The target is a bacteriocin from Hyphomicrobiales, possibly a single domain of it.

Target sequence: MRNLKSQLQLLALTSLATLTGSFYALADPANLTADEINDMMSGNSIHGFFPDGVTEYKQNNHADGFAVVVVKGDKIRNIPWEAVEINGTGQYCEDWSGDGWGKLCFTVTRENPAKPIFTNAKGKANAQNWSEGFVDLNFAD

Starting minibinder: MNEELLEKVVKEVIEVAKEEYGLKVKSINIVKLGGRLHFVVKDEDDENYLVTLENSKIYAEIKDEDLSVEVEVE

Co-folded model of the target and the binder:
């Protein structure tokens, strides 16, 4: 008897879930917490482009709070990074002050685990390629 | 960079920052990275943003410039 009721309740929940599909997508917000961002980045790598779509880079994020960053055709850099809560939202921040840029911060969404999206406070979103572990930082082409 | 080219760059960055990013530009930092100029705009809230001059012909004029400068916009 209990199994039959559970099956009927599951069917009703399935129908309710389809009716609230847009709410489910909105209720599963993409913004990662600071802890989730730290877990994603620590000991892992990003390969992608700056917002100009032309300047290619690779980076390995060390758990000690530094990213080893190589921009194609440029020098190797050690860039401080952190994951912090800002106004109740997890943000990924990099401190480019050594290049005169100051700190750049992004909210992070990760619906595709291999393609996290970094979004600045003005809504400009850039997807980057994520890999577990460190990658070769050379551009051998 | 001569002053005329710098004025063109600053004007275009301000326009793009306003139209594409909704920013009121407080300052612009211009840095060469990977052989291209990159523009970091600081807004009225002291937040930093990378701003791209997409499809701008001005990149052809500035490609040979070795520039690292901060410009106050007030």
């Amino acid at each position: 008897m209990r199994n039959l009721k559970s099956q009927l309740q599951l069917l009703a929940l399935t129908s309710l879930a389809t009716l609230t599909g847009s709410f489910y997508a909105l209720a599963d917000p993409a913004n990662l917490t600071a802890d989730e961002i730290n877990d994603m980045m620590s000991g892992n790598s990003i390969h992608g482009f700056f917002p100009d779509g032309v300047t290619e880079y690779k980076q390995n994020n060390h758990a000690d709070g530094f990213a080893v960053v190589v921009v194609k055709g440029d020098k190797i850099r050690n860039i401080p990074w952190e994951a912090v809560e800002i106004n109740g939202t997890g943000q990924y921040c990099e401190d480019w002050s050594g290049d005169g840029w100051g700190k750049l911060c992004f909210t992070v969404t990760r619906e595709n685990p291999a393609k996290p999206i970094f979004t600045n406070a003005k809504g400009k979103a850039n997807a980057q390629n994520w890999s577990e572990g460190f990658v070769d930082l050379n551009f051998a082409d | 960079m001569n002053e005329e080219l710098l004025e063109k760059v600053v004007k275009e960055v301000i326009e793009v920052a306003k139209e594409e990013y909704g920013l009121k530009v407080k300052s612009i930092n211009i840095v060469k990275l990977g052989g291209r100029l990159h523009f970091v705009v600081k807004d009225e809230d002291d937040e930093n943003y990378l701003v791209t001059l997409e499809n701008s012909k001005i990149y052809a004029e500035i490609k040979d410039e070795d520039l690292s400068v901060e410009v106050e916009v007030e």

Every structure and every change in binding described here is a computer prediction rather than a laboratory observation.

What happens when the starting binder takes T52V + S68N, in a loop and the fourth strand?

Result: The pair is predicted to improve binding and becomes the current lead. Binder Val52 rests against target Pro51 and Asp52, as threonine did, but a methyl replaces the hydroxyl, which may suit the nonpolar proline ring. Binder Asn68 just reaches target Asp99, where serine had no steady partner. Neither swap can be credited alone.

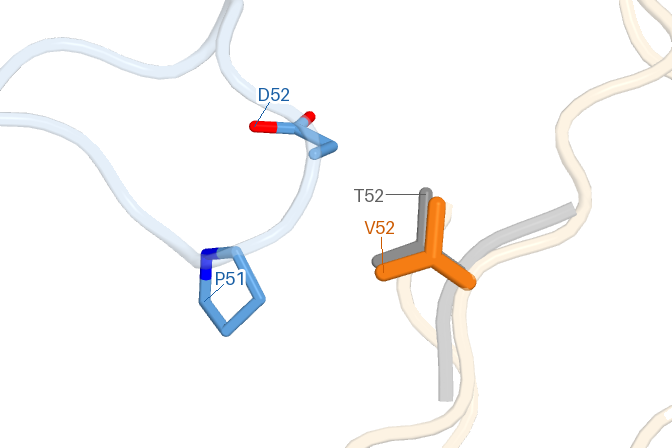
T52V beside target Pro51 and Asp52, with the old side chain gray, the new one orange and target residues blue. Each close-up shows one of several predicted models, with close polar atoms joined by dashes; the text follows the consensus of the predictions, so the two can differ.

How does L50D + V52Y, in the third strand and a loop, compare with the current lead?

Result: This design is far less likely to bind, by the model, and is dropped. No reliable bound arrangement emerges. Binder Leu50 lay against target Pro51, Trp101 and Leu104, a greasy patch where a charge is probably costly. Tyrosine may also be too bulky for Val52's place beside target Pro51 and Asp52.

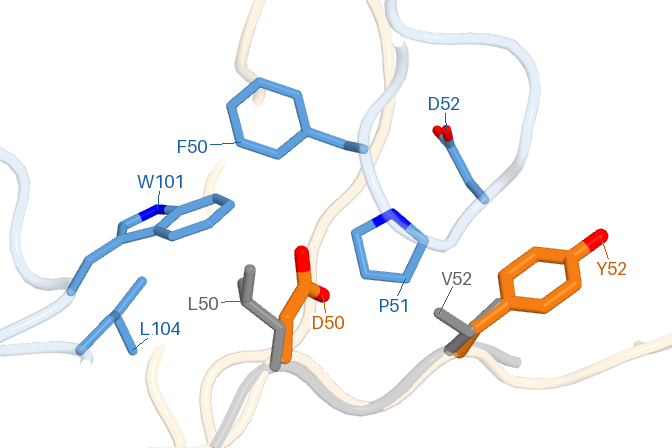
L50D + V52Y with target Phe50, Pro51, Asp52, Trp101 and Leu104.

What follows from L23A + L33I, in a loop and the first strand?

Result: The modelled interaction gets stronger, making this the current lead. Binder Ala23 only grazes target Lys122, which leucine leaned on. Binder Tyr21 now meets that lysine and Asp43 forms a salt bridge with it, perhaps using the vacated room. Binder Ile33 keeps target Phe50 and Val71 but leaves Trp101, as do binder Val31 and His38. The swaps' separate contributions are unknown.

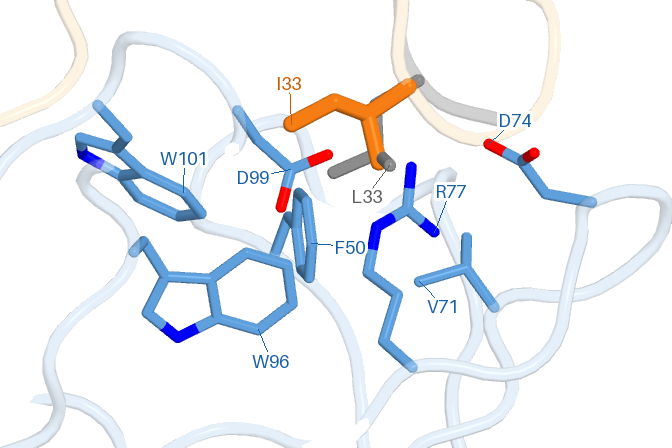
L33I among target Phe50, Val71, Arg77 and Trp101.

What does Y21Q + G34Y do, in the first helix and a loop?

Result: It is predicted to impair binding severely and is set aside. The model cannot place the binder with confidence. Binder Tyr21 offered its ring to target Lys122 and Lys124, while Gly34 made a backbone hydrogen bond to target Asp74. Losing that ring or crowding the glycine loop could each be responsible.

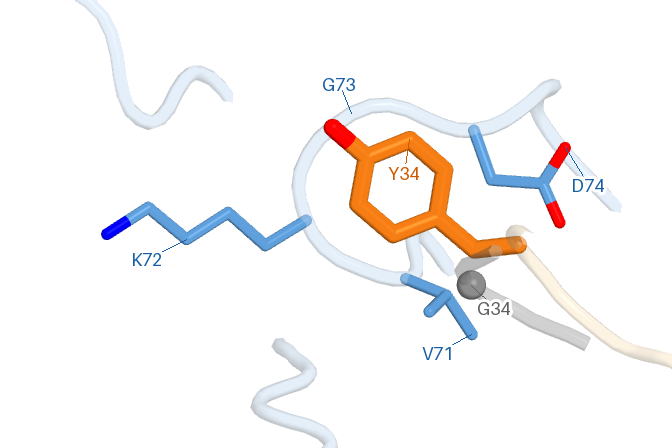
G34Y near target Val71, Lys72, Gly73 and Asp74.

How does the binder fare with V31I + H38I, on its first two strands?

Result: The modelled interaction gets much weaker, so the current lead stays. Binder Ile31 touches target Trp101 instead of Gly100. Binder Ile38 keeps target Phe50 but loses histidine's contact with Thr55. A purely nonpolar side chain may be a poor neighbor for that threonine, though the extra bulk at position 31 could also matter.

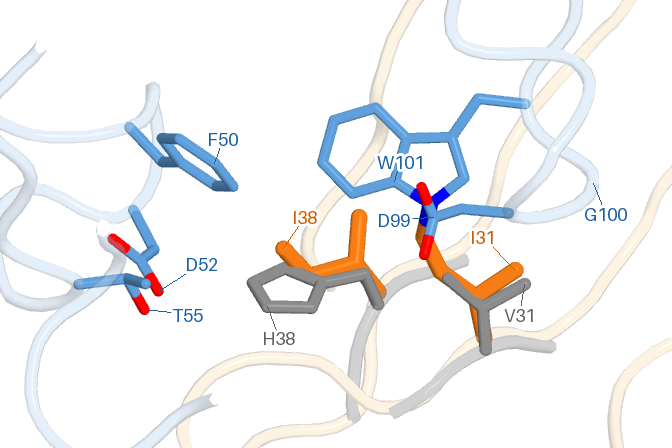
H38I + V31I with target Phe50, Thr55, Gly100 and Trp101.

What is the effect of G34I + N48D, in a loop and the third strand?

Result: Binding becomes far less likely, by the model, and both swaps are discarded. No dependable complex is predicted. The swaps replace binder Gly34, whose backbone bonded to target Asp74, and Asn48, which touched target Trp101 and hydrogen-bonded to the Lys103 backbone. Isoleucine restricts backbone shape, and aspartate lacks asparagine's hydrogen-bond donor, so either could interfere.

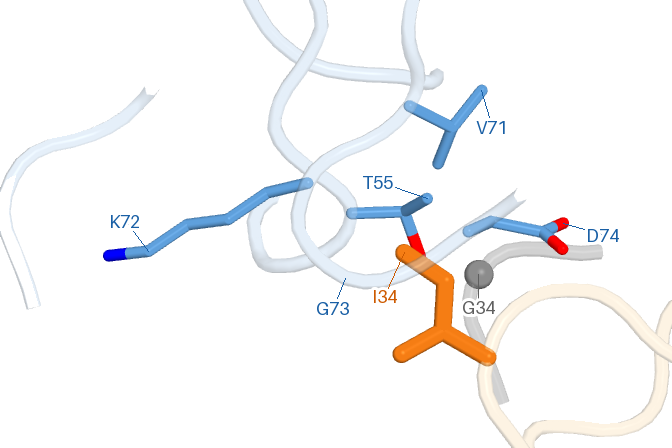
G34I beside target Val71, Lys72, Gly73 and Asp74.

Where does G34H + H38L, in a loop and the second strand, leave the binder?

Result: It is predicted to impair binding greatly and is not kept. Binder His34 lies against target Gly73, without the backbone bond to Asp74. Binder Leu38 contacts target Phe50 and Trp101 but gives up Thr55. The glycine and histidine both appear valuable, although neither is replaced on its own.

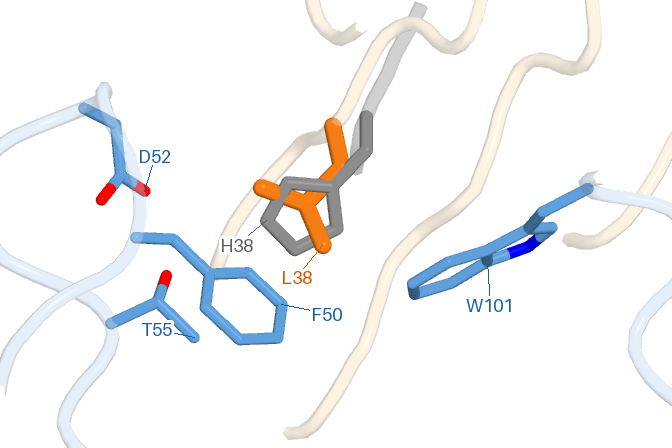
H38L with target Phe50, Asp52, Thr55 and Trp101.

What comes of D45T + E47H, in a loop and the third strand?

Result: The modelled interaction weakens sharply, and the current lead stands. Binder Thr45 loses aspartate's salt bridge to target Lys122, while His47 sits against target Ala121 much as glutamate did. Removing negative charge near the lysine is a plausible cause.

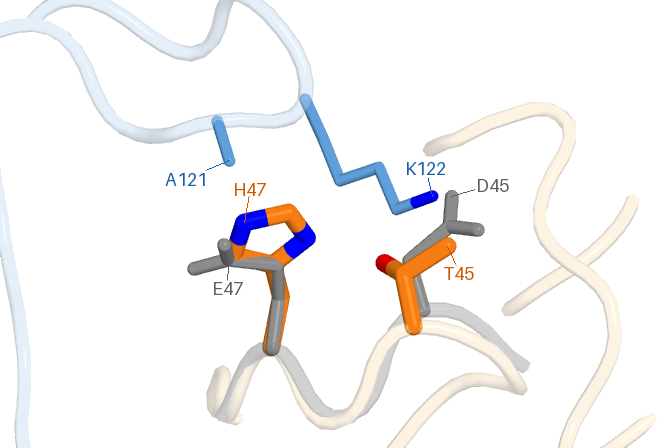
E47H + D45T near target Ala121 and Lys122.

What about D43N + E47D, on the second and third strands?

Result: This design is less likely to bind, by the model, and is left behind. Neutral binder Asn43 cannot keep the salt bridge and only brushes target Lys122. Binder Asp47, shorter than glutamate, scarcely reaches target Ala121. Both charge and reach may count here.

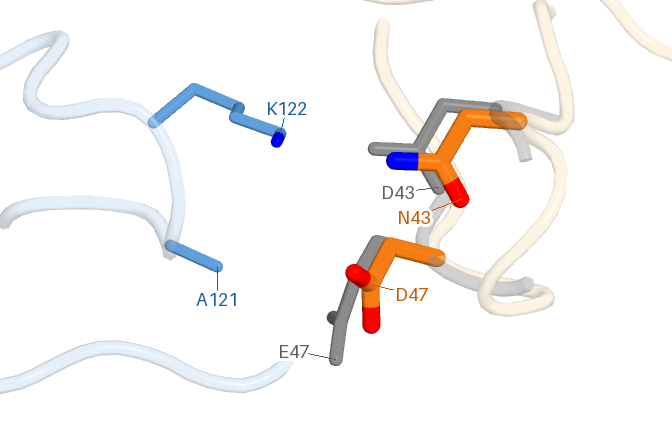
D43N + E47D near target Ala121 and Lys122.

Does E70K, on the fourth strand, change anything?

Result: Predicted binding stays about the same, and the swap is not adopted. Neither glutamate nor lysine at binder position 70 has a steady target partner, which probably explains why reversing the charge matters so little.

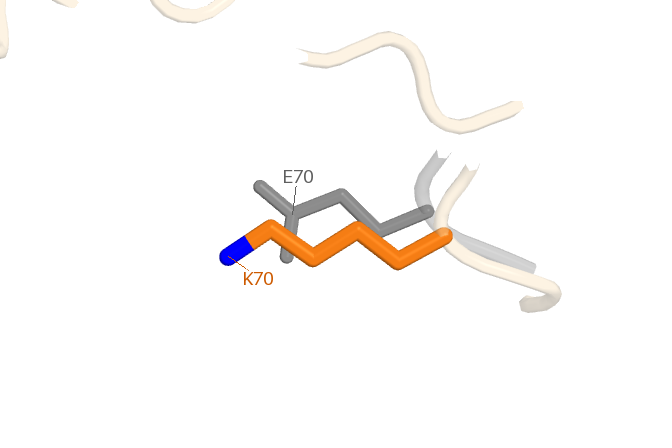
E70K, with no target residue close enough to draw.

How does L50V, on the third strand, turn out?

Result: It is predicted to impair binding, so leucine stays. Binder Leu50 spans target Pro51 and Trp101, whereas the shorter valine reaches only Pro51. Binder Val31, Ile33 and His38 pick up contact with the tryptophan, apparently without compensating. This site seems to need length as well as nonpolar character.

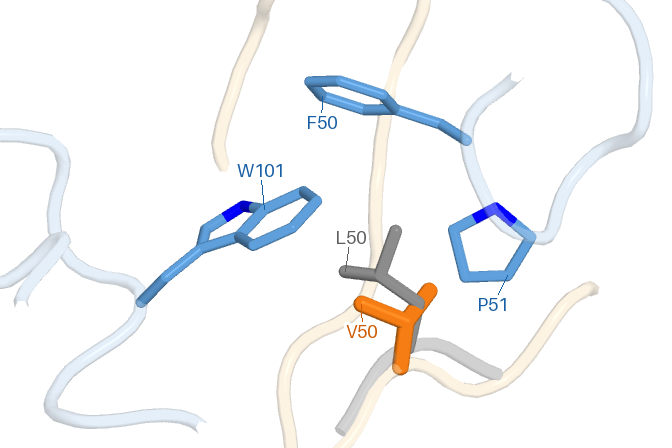
L50V with target Phe50, Pro51 and Trp101.

What happens with E20R + E47N, in the first helix and third strand?

Result: The modelled interaction gets much weaker, and the pair is dropped. Binder Glu20 formed a salt bridge with target Lys124, but arginine carries the same charge as lysine and hardly meets it. Binder Asn47 retains target Ala121. Both swaps make the binder less negative near the target's lysines, which probably works against it.

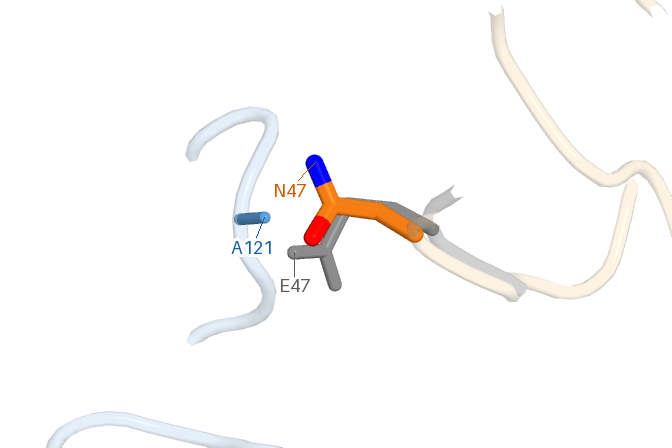
E47N beside target Ala121.

What does V31S do on the first strand?

Result: The design is more likely to bind, by the model, and becomes the current lead. Binder Val31 rested on target Gly100, while serine hydrogen-bonds to Trp101. Binder Asn29 also bonds to and lies against Trp101, releasing the Gly100 backbone, and Ile33 trades target Phe50 for Arg77. A small hydroxyl-bearing side chain seems to suit the tryptophan's edge.

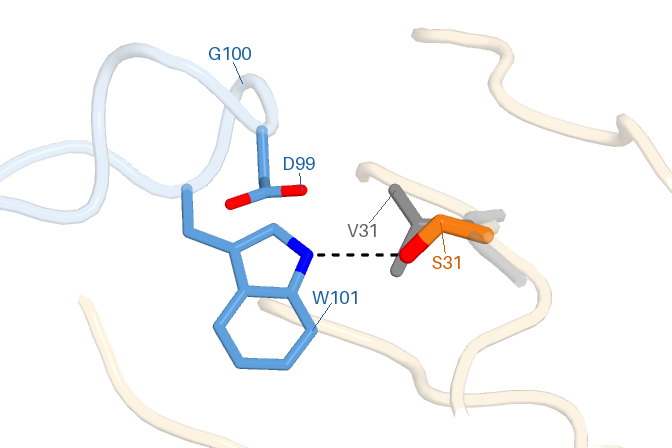
V31S with target Asp99, Gly100 and Trp101.

How does V40L, on the second strand, compare?

Result: It is predicted to impair binding, and valine is retained. Both side chains at binder position 40 touch target Trp101, and the design even gains contacts, including a salt bridge from binder Asp45 to target Lys122. The contacts do not explain the setback; leucine may simply fit less comfortably.

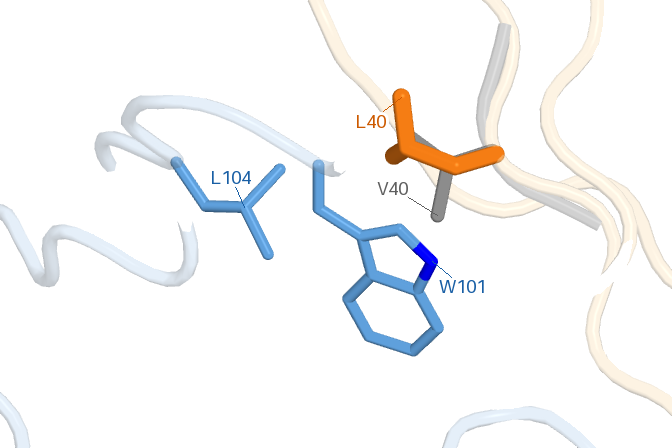
V40L beside target Trp101 and Leu104.

What follows from Y21D + S31A, in the first helix and first strand?

Result: The modelled interaction gets weaker, leaving the current lead in place. Binder Asp21 still touches target Lys122 and gains a salt bridge to Lys124, but lacks tyrosine's broad ring. Binder Ala31 touches target Trp101 without serine's hydrogen bond, and Asn68 loses its bond to the target Asp99 backbone. The new charge pair apparently cannot offset these losses.

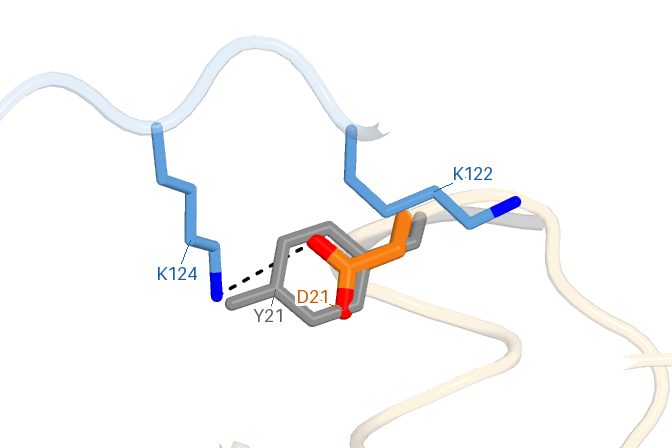
Y21D near target Lys122 and Lys124.

What is the effect of N29Y + I33N, both on the first strand?

Result: This design is much less likely to bind, by the model, and goes no further. Binder Tyr29 lies against target Gly100 and Trp101 but loses asparagine's hydrogen bond to the latter. Binder Asn33 keeps only Trp101, surrendering isoleucine's contacts with target Val71 and Arg77. Lost polar pairing and lost nonpolar cover may both contribute.

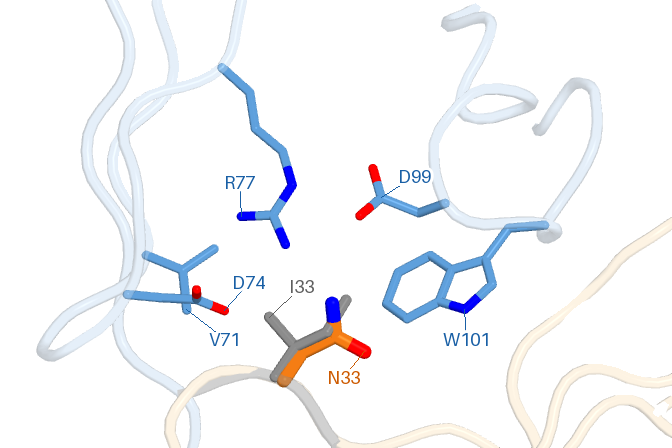
I33N among target Val71, Arg77, Asp99 and Trp101.

How does the loop swap I62V fare?

Result: It is predicted to improve binding and gives the current lead. Neither side chain at binder position 62 steadily contacts the target, although binder Ile33 now also reaches target Asp99. Any benefit is presumably indirect, and the contacts do not establish its cause.

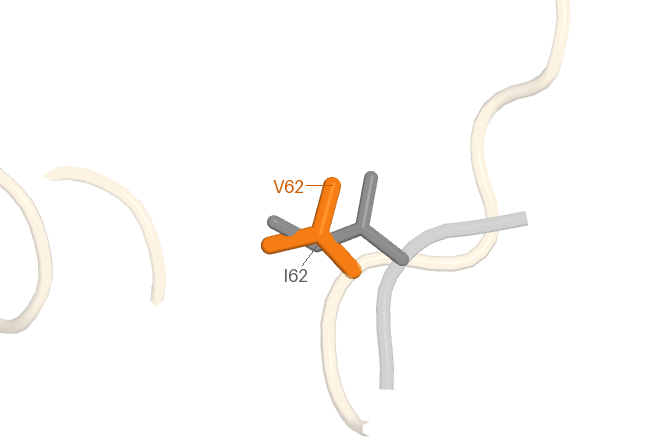
I62V, with no target residue near enough to show.

What comes of E20L + I33V, in the first helix and first strand?

Result: The modelled interaction weakens, so neither swap is kept. Binder Leu20 loses the salt bridge to target Lys124. Binder Val33 holds target Val71 and Trp101 but falls short of Arg77 and Asp99. Either the missing charge or the shorter reach could account for it.

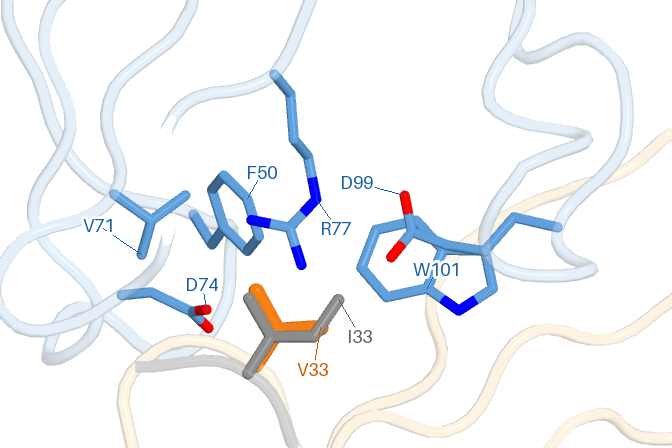
I33V with target Val71, Arg77, Asp99 and Trp101.

What does D45G + N48D do, in a loop and the third strand?

Result: The pair is predicted to impair binding and is discarded. Binder Gly45 gives up only a faint contact with target Lys122. Binder Asp48 loses asparagine's hydrogen bond to the target Lys103 backbone, plausibly because it cannot donate one. Binder Glu20 and Tyr21 also disengage from target Lys124.

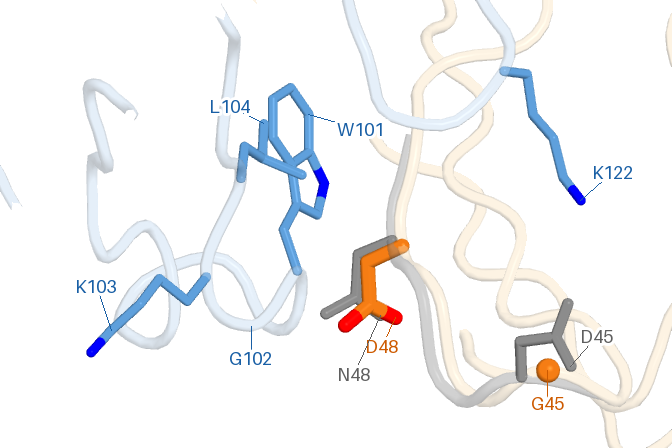
N48D + D45G near target Trp101, Lys103, Leu104 and Lys122.

The best design overall carries L23A + V31S + L33I + T52V + I62V + S68N. Its interface is modelled with confidence, and it is predicted to bind far better than the starting binder.

Final sequence: MNEELLEKVVKEVIEVAKEEYGAKVKSINISKIGGRLHFVVKDEDDENYLVVLENSKIYAEVKDEDLNVEVEVE

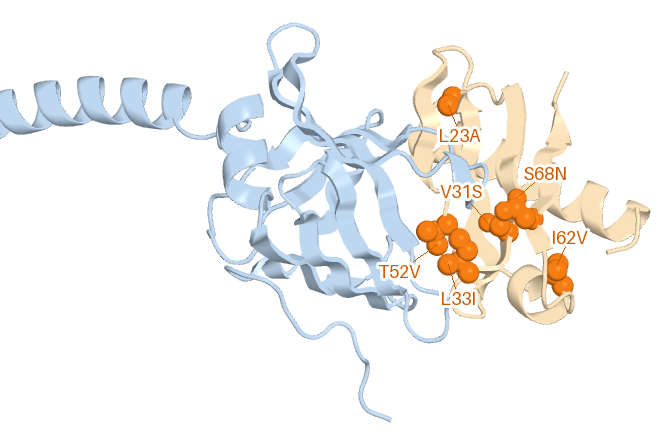
The final complex, with the target pale blue, the binder pale orange and side chains that differ from the start as orange spheres.

The predictions favor a binder that surrounds target Trp101 with closely fitted side chains: nonpolar Ile33, Val40 and Leu50, plus hydrogen-bonding Asn29 and Ser31. Binder Val52 helps cover target Pro51, His38 meets target Phe50 and Thr55, and Arg36 pairs with target Asp52. Backbone hydrogen bonds link binder Gly34 to target Asp74, and the target's Lys103 and Asp99 to binder Asn48 and Asn68. Around target Lys122 and Lys124, the model prefers acidic binder residues, notably Glu20 and Asp43, alongside the ring of Tyr21.

The predictions disfavor shortening Leu50, replacing Val40 with leucine and losing the hydroxyl-bearing Ser31. With less certainty, since these swaps come in pairs, they also argue against a side chain at binder position 34, a purely nonpolar residue at 38, aspartate at 48 or 50, a shorter or polar residue at 33, and removing acids near the target's lysines.